The starting design was an antibody Fv set against the FKBP-type PPIase domain of trigger factor from Finegoldia magna.

Target sequence: NDTVSINFKGFVDDKAFDGGEAEDYELVLGSHTFIPGFEEQIVGHNAGDEFDVNVKFPEDYHEDSLKGKDAKFECKINSIKEKVLP

Starting design: VH: QVQLVQSGAEVKETGESLNISCKVSGNSSTYYFISWVRQMPGNGLEWMGRIYLYDSDKNYRPSFQGHVTISADKSTSTAYLQWRSLKASDTAMYYCARHVYLIAFLDKRYVGLEIWGQGTMVTVSS VL: EIVMTQSPLTLPVTPGAPASISCRSSQSVLDVNGYTFLDWYLQKPGQSPQLLIYLVSNRFSGVPDRFSGSGSGTDFTLKISRVEAEDVGVYYCMQGLIDYDFGQGTRLEIK

Co-folded model of the target and the binder:
């Protein structure tokens, strides 16, 4: 349940799509806030790494233009924080 | 269209077990959370817990932990709410509701309860 | 647990008049990524709840534009610019940041 700070920019058919980009997004691994396969491809990377994440949007995804589409996300991990509890 | 279809109304006695269901019908994946929400007679809405259909990852409101069990069968796209021993205070309407993915890379990222089942009335007499 | 407090609890409104419902959270519902997890739901008589507004101000699909949401911090407002008979029911705010907590509800009535 580590928290990563991540930049990403997503592409479908080699074109960036609206809402597919963020910088310094704090993602809690295991939160299920991203589509399946995304978080798994982050595991094993270190802060400063730049890499691609390839996913497929579910067929019943709520955004019609993305349903069932293959997407590539260009990603960078800015930092990794272990869960800190009081 | 995706619909959540709940099992029918139940009339039970204290101490009995019960399993009610929430089936996701239509062209739906299993990559969604399903929440259970209680509404006691004359009262408002109370979230009980949620489950991710794909892998059965679940969370409970602490007050419900240990009293109910939330489970899922992804092969049938069905979530369940179960009691081993009902109490009279379990008399309520129970709704299931589907969350959407929160995806950080869309302007319309959101965690709303977008689709609700029709409700299952559970009446528990002593 | 985040306590969500609505006011008023009962709101009688003349048809065609505006309506305003307040919701206050006991703590911020803003996440580290800048999203404020505050939704509004309507439960019409005899029906399941339905989503109206998500993330403070975004109307859900099919919700008429007479419904609007606003707010920040811990103070949030749902407005109906011109109340219609079909708007009768109980309105709930809900926080979605840490688990989910509903407000106690506001019953909208036509007078």
């Amino acid at each position: 349940n580590d928290t990563v700070s991540i930049n990403f920019k997503g592409f479908v058919d080699d074109k960036a799509f609206d809402g597919g980009e963020a910088e310094d997004y704090e993602l809690v691994l295991g939160s299920h806030t991203f589509i399946p396969g995304f978080e798994e491809q982050i595991v094993g990377h270190n802060a400063g790494d730049e890499f691609d994440v390839n996913v497929k949007f579910p067929e019943d995804y709520h955004e019609d233009s993305l349903k069932g589409k293959d997407a590539k996300f260009e990603c960078k991990i800015n930092s990794i924080k272990e869960k800190v509890l009081p | 269209q995706v619909q959540l279809v709940q099992s029918g109304a139940e009339v039970k006695e204290t101490g009995e077990s019960l399993n009610i269901s929430c089936k996701v019908s239509g062209n739906s994946s299993t990559y969604y959370f399903i929440s259970w929400v209680r509404q006691m007679p004359g009262n408002g809405l109370e979230w009980m817990g949620r489950i991710y259909l794909y892998d059965s990852d679940k969370n409970y409101r602490p007050s419900f932990q240990g009293h109910v069990t939330i489970s899922a069968d992804k092969s049938t796209s069905t979530a369940y709410l179960q009691w081993r021993s009902l109490k009279a205070s379990d008399t309520a309407m129970y709704y299931c509701a589907r969350h959407v993915y929160l995806i950080a890379f869309l302007d319309k990222r959101y965690v709303g309860l977008e689709i609700w089942g029709q409700g299952t009335m559970v009446t528990v007499s002593s | 647990e985040i306590v969500m407090t609505q006011s008023p609890l009962t709101l009688p409104v003349t048809p065609g008049a505006p309506a305003s419902i307040s919701c206050r959270s006991s703590q911020s519902v803003l996440d580290v990524n800048g999203y404020t997890f505050l939704d509004w739901y309507l439960q019409k008589p005899g029906q399941s709840p339905q989503l109206l507004i998500y993330l403070v101000s975004n109307r859900f699909s099919g919700v008429p534009d007479r419904f609007s949401g606003s707010g920040s911090g811990t103070d949030f407002t749902l407005k109906i610019s011109r109340v219609e008979a079909e708007d009768v029911g109980v309105y709930y705010c809900m926080q979605g940041l840490i688990d989910y907590d509903f407000g106690q509800g506001t019953r909208l009535e036509i007078k």

Binder residues carry H: or L: for the heavy or light chain and are numbered sequentially along each, not by an antibody scheme. Unprefixed residues belong to the target. All structures and outcomes here were computed, and none was measured in an assay.

CDR-H3 reached into an aromatic pocket, placing H:Phe105 among Phe8, Phe17, Phe34, Phe57 and Phe73. CDR-H1 lay against Pro36, Pro58 and Asp60, CDR-H2 met His32, and CDR-L1 rested on Tyr25 and Glu26.

Round 1 introduced H:p.Tyr101Asn/H:p.Ile103Met/L:p.Val29Gly, and of the starting design and this variant, the better predicted binder was the variant. H:Tyr101 had lain against Ile35, Pro36 and Tyr61, whereas Asn hydrogen-bonded to the Ser31 backbone. Position H:103 left Tyr61 for Thr33, and both it and H:Ala104 formed main-chain hydrogen bonds there. Position L:29 made no lasting contact either way. The pose shifted, breaking a salt bridge from H:Arg98 to Asp60. The new backbone bonds may have outweighed that loss, and all three mutations were carried forward.

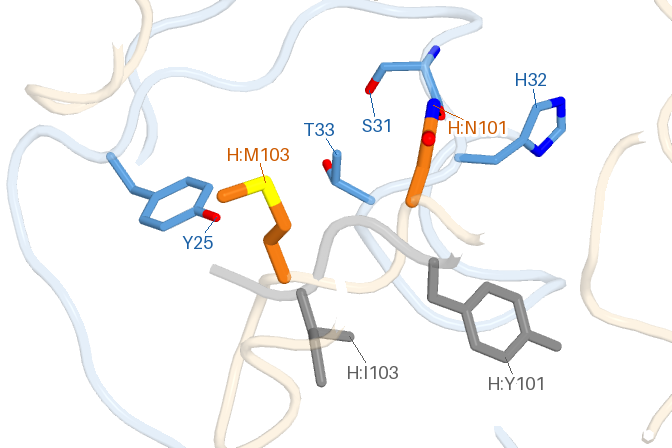
H:p.Tyr101Asn/H:p.Ile103Met near Ser31, His32 and Thr33, with the old binder overlaid on the new pose, old side chains gray, new ones orange and target residues blue. These views use one predicted model apiece and draw its polar contacts as dashes; a bond that most other predictions lack is treated as absent in the text.

Bearing H:p.Phe105Trp in round 2, the binder was predicted to bind less strongly than the running best. Trp kept the aromatic neighbors and added a hydrogen bond to the Gly19 backbone, but lost Ile35. The pocket may suit the shape of a plain phenyl ring better.

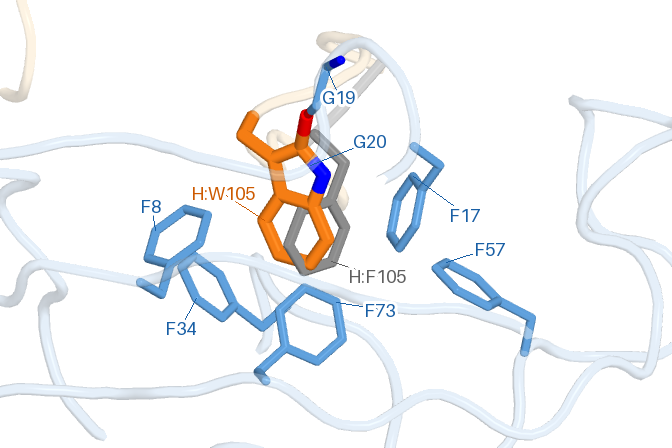
H:p.Phe105Trp among Phe8, Phe34, Phe57 and Phe73.

With H:p.Tyr31Phe/L:p.Gly29Pro in round 3, predicted binding got far worse. H:Tyr31 had rested on Pro36 and Pro58, while L:Gly29 had no stable contact. The variant could not be placed reliably on the target, so contacts could not explain the drop.

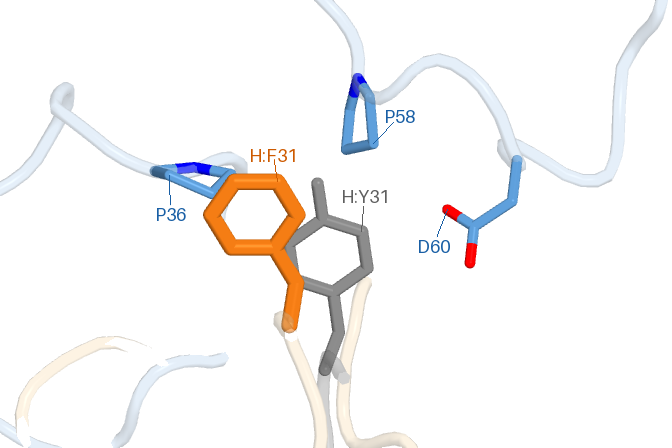
H:p.Tyr31Phe beside Pro36, Pro58 and Asp60.

Round 4 brought H:p.Tyr31Val/H:p.Leu106Phe, and the predicted consequence for complex formation was a gain. Val still covered Pro36 and Pro58, suggesting that a small nonpolar side chain sufficed there. H:Phe106 kept Leu's contacts with Asp18 and Gly19, lost Glu63 and added a hydrogen bond from its backbone to His62. Both mutations entered the running best, their separate effects unknown.

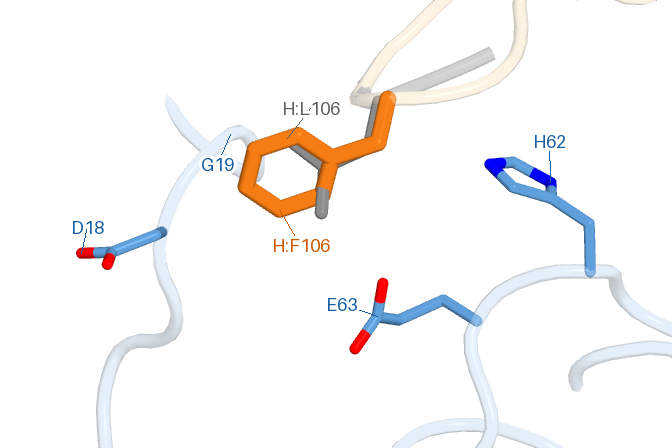
H:p.Leu106Phe near Asp18, Gly19, His62 and Glu63.

After H:p.Ala104Pro in round 5, the complex was expected to form far less readily. Pro touched Tyr25 and Phe34, but Ala's main-chain hydrogen bond with Thr33 disappeared, as did the contact of H:Phe105 with Ile35. Proline has no amide hydrogen to donate, which probably explained the broken bond.

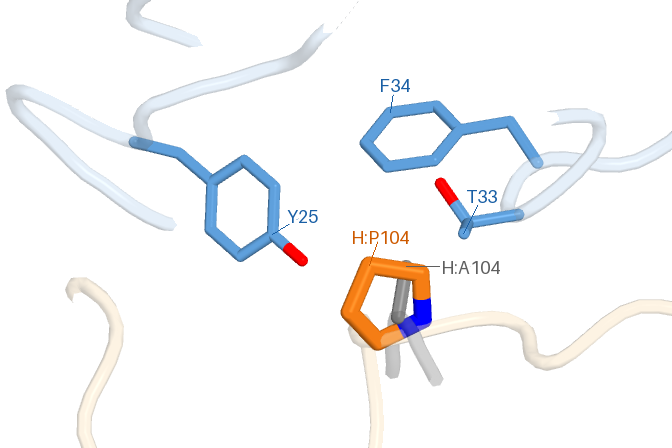
H:p.Ala104Pro beside Tyr25, Thr33 and Phe34.

In round 6, between the running best and the L:p.Asn33Lys variant, the better predicted binder was the running best. Asn had lain along Tyr25 and Glu26, hydrogen-bonding with the latter, and Lys retained only Tyr25. A short amide able to pair with the strand's backbone seemed more useful than a positive charge near the glutamate.

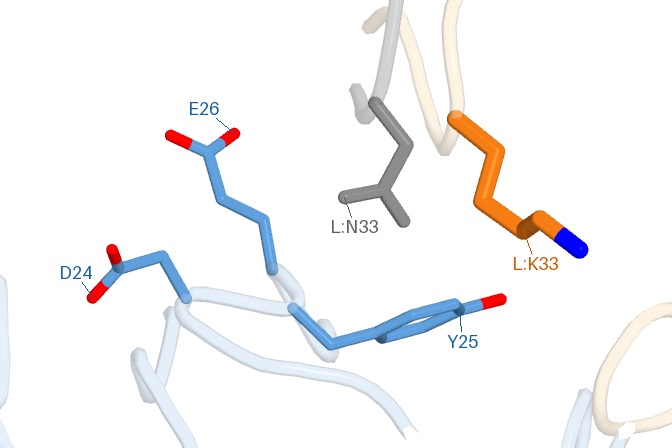
L:p.Asn33Lys near Asp24, Tyr25 and Glu26.

Carrying H:p.Asn101Ser/H:p.Leu102Val in round 7, the binder was predicted to hold the target far more weakly. Ser bonded to the backbone of His32 instead of Ser31, and Val, like Leu, only brushed the loop around Thr33. These modest changes did not readily explain so large a loss.

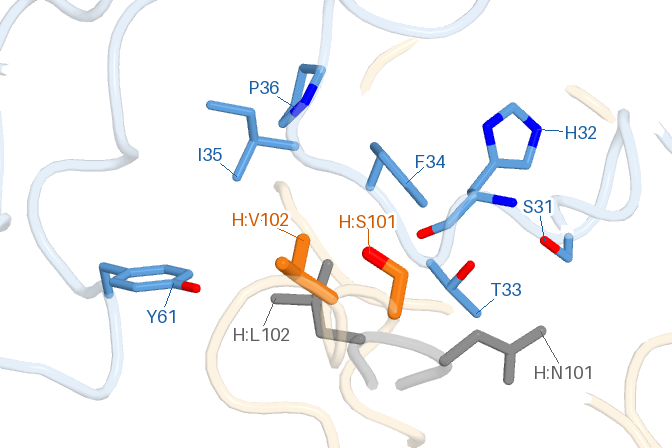
H:p.Asn101Ser/H:p.Leu102Val along Ser31, His32, Thr33 and Phe34.

As for H:p.Tyr52Leu/H:p.Leu102His in round 8, computed binding fell sharply. H:Tyr52 had leaned on His32, and Leu made no lasting contact in its place. H:His102 grazed only Thr33, where Leu had skimmed His32 through Ile35. Both changes thinned contact with the same loop, and either could have been responsible.

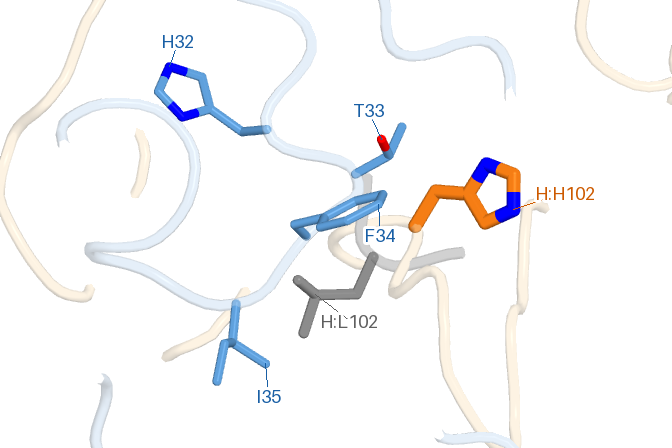
H:p.Leu102His beside His32, Thr33, Phe34 and Ile35.

Round 9 made H:p.Val111Gln/L:p.Asp31Lys, and the result was a predicted gain in binding. Position H:111 had no steady contact before or after, and L:31 remained at the fringe of Glu26. Replacing an acid with a base may have suited this acidic target, though no salt bridge appeared. Elsewhere, H:Ser28 bonded to Asp60 and H:Ala104 reached Tyr25, while H:Met103 lost its packing against Thr33. Both mutations were kept.

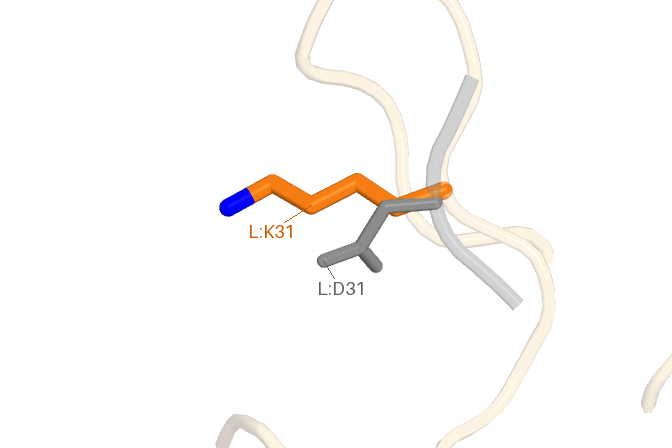
L:p.Asp31Lys, with no target residue near enough to be drawn.

With H:p.Ser28Pro/H:p.Tyr52Ser/H:p.Phe105Leu in round 10, the complex was expected to form much less readily. H:Pro28 gave up the hydrogen bond to Asp60, and H:Ser52 lost His32. H:Leu105 still met Phe8, Phe34 and Phe73 but no longer Ile35, Phe38 or Phe57, apparently underfilling the pocket. Any of these could have contributed.

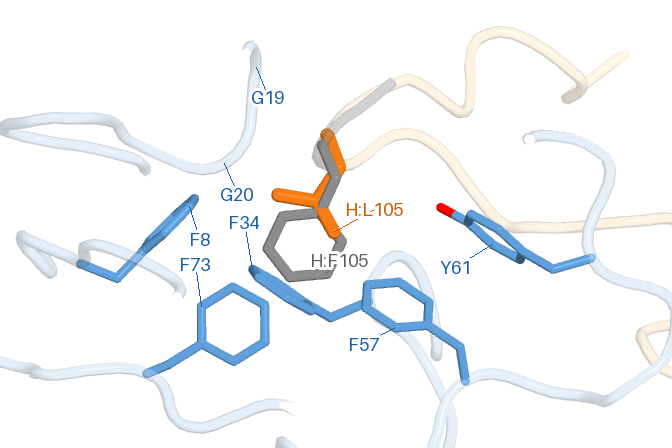
H:p.Phe105Leu among Phe8, Phe34, Phe57 and Phe73.

Round 11 set H:p.Asp57Gly against the running best, and the running best was by far the better predicted binder. Asp had hydrogen-bonded to His32, which Gly scarcely reached. The pose moved, and H:Thr30 replaced H:Ser28 and H:Ser29 in bonding to Asp60. The carboxylate therefore seemed to help hold the whole Fv in position.

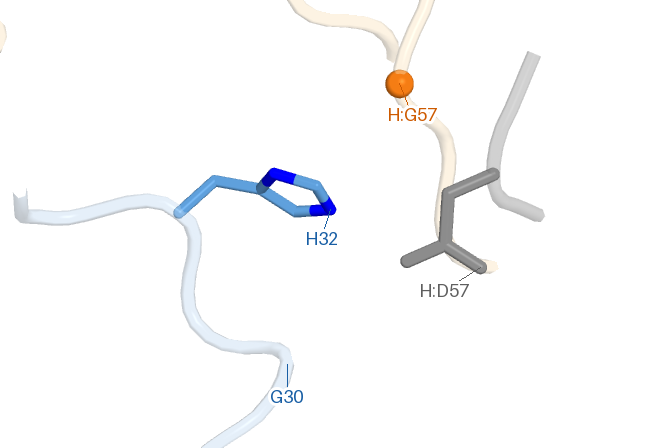
H:p.Asp57Gly near Gly30 and His32.

Bearing H:p.Phe106Asn in round 12, the binder was predicted to bind more strongly. Phe had rested on Asp18 and Gly19, while Asn only grazed Gly19. However, H:Asp107 gained a hydrogen bond to Tyr61, and H:Met103 settled against Thr33 again. Shedding bulk at the pocket's rim may have let the loop seat better, and the mutation joined the running best.

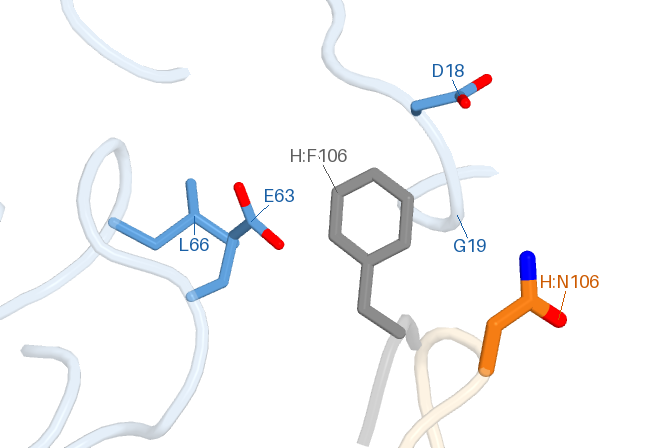
H:p.Phe106Asn near Asp18, Gly19 and Glu63.

Under H:p.Ser29Arg/H:p.Val31Phe/H:p.Tyr52Glu in round 13, predicted binding became much worse. H:Arg29 lost Ser's hydrogen bond to Asp60 and hardly met it, despite their opposite charges. H:Phe31 added Ile35 to the proline contacts, while H:Glu52 left His32. The lost Asp60 and His32 interactions were plausible causes, though neither was isolated.

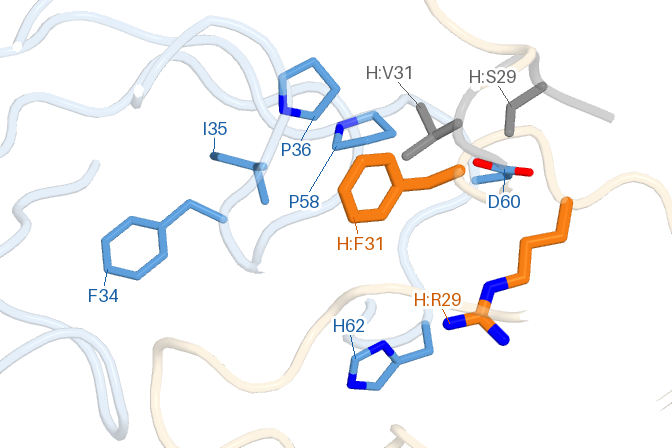
H:p.Ser29Arg/H:p.Val31Phe near Ile35, Pro36, Pro58 and Asp60.

Round 14 combined H:p.Leu102Asp/H:p.Phe105Tyr/H:p.Asp107Asn, and the predicted effect on complex formation was a large loss. H:Asp102 exchanged Leu's light contacts for hydrogen bonds to Tyr61 and His62, while H:Asn107 left those residues for Glu63. H:Tyr105 lost Phe8 and Phe38, perhaps because a hydroxyl was poorly accommodated in the nonpolar pocket.

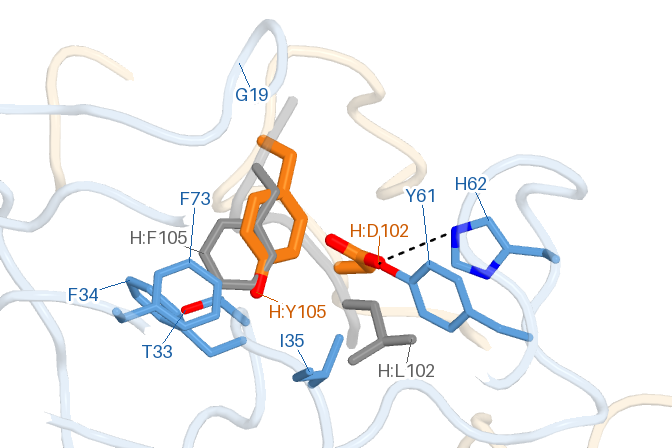
H:p.Leu102Asp/H:p.Phe105Tyr near Phe34, Ile35, Tyr61, His62 and Phe73.

After H:p.Asp55Thr/H:p.Met103Val in round 15, the complex was expected to form far less readily. H:Thr55 removed a negative charge close to Glu40, and H:Val103 kept Met's interactions with Thr33, so the direct contacts did not explain the result. Nearby, H:Ala104 lost Tyr25, H:Phe105 lost Phe57 and H:Asp107 lost its bond to Tyr61, suggesting that CDR-H3 sat less well.

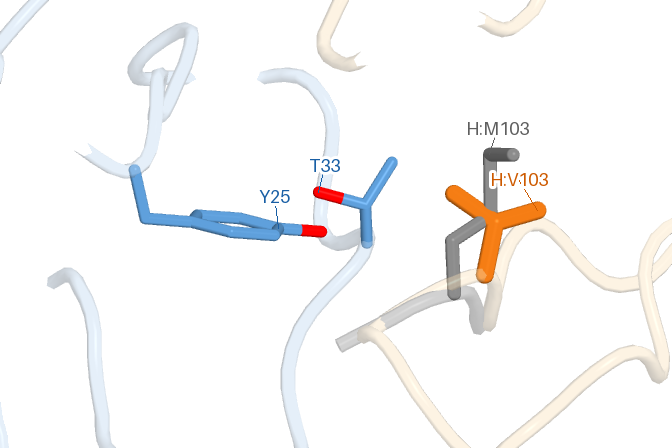
H:p.Met103Val beside Tyr25 and Thr33.

The best design overall came from round 12. It had a confidently modelled interface and was predicted to bind far better than the start, from which it differed by H:p.Tyr31Val/H:p.Tyr101Asn/H:p.Ile103Met/H:p.Leu106Asn/H:p.Val111Gln/L:p.Val29Gly/L:p.Asp31Lys.

Final design: VH: QVQLVQSGAEVKETGESLNISCKVSGNSSTVYFISWVRQMPGNGLEWMGRIYLYDSDKNYRPSFQGHVTISADKSTSTAYLQWRSLKASDTAMYYCARHVNLMAFNDKRYQGLEIWGQGTMVTVSS VL: EIVMTQSPLTLPVTPGAPASISCRSSQSGLKVNGYTFLDWYLQKPGQSPQLLIYLVSNRFSGVPDRFSGSGSGTDFTLKISRVEAEDVGVYYCMQGLIDYDFGQGTRLEIK

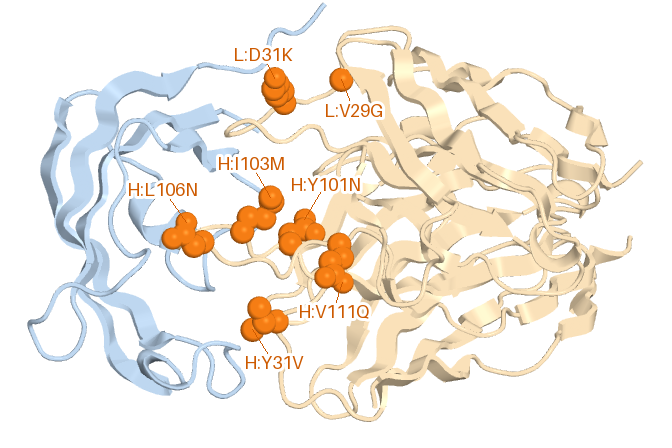
The whole final complex, with the target pale blue, the binder pale orange and side chains that differ from the start as orange spheres.

For this target, the predictions favored Phe at H:105 in the aromatic pocket, with the backbone at H:103 and H:104 free to hydrogen-bond to Thr33. Single mutations supported Asp at H:57 for His32, Asn at L:33 for Glu26, and a small polar Asn over Phe at H:106. Evidence from combined mutations, and so less certain, favored Asn at H:101 for the Ser31 backbone, Leu at H:102, Met at H:103, Tyr at H:52 against His32, Val at H:31 over the prolines, Ser at H:29 for Asp60 and Asp at H:107 for Tyr61. The predictions argued against proline at H:104, changing the size or polarity of the pocket residue, and trading short hydrogen-bonding side chains for long basic ones merely because an acid lay nearby.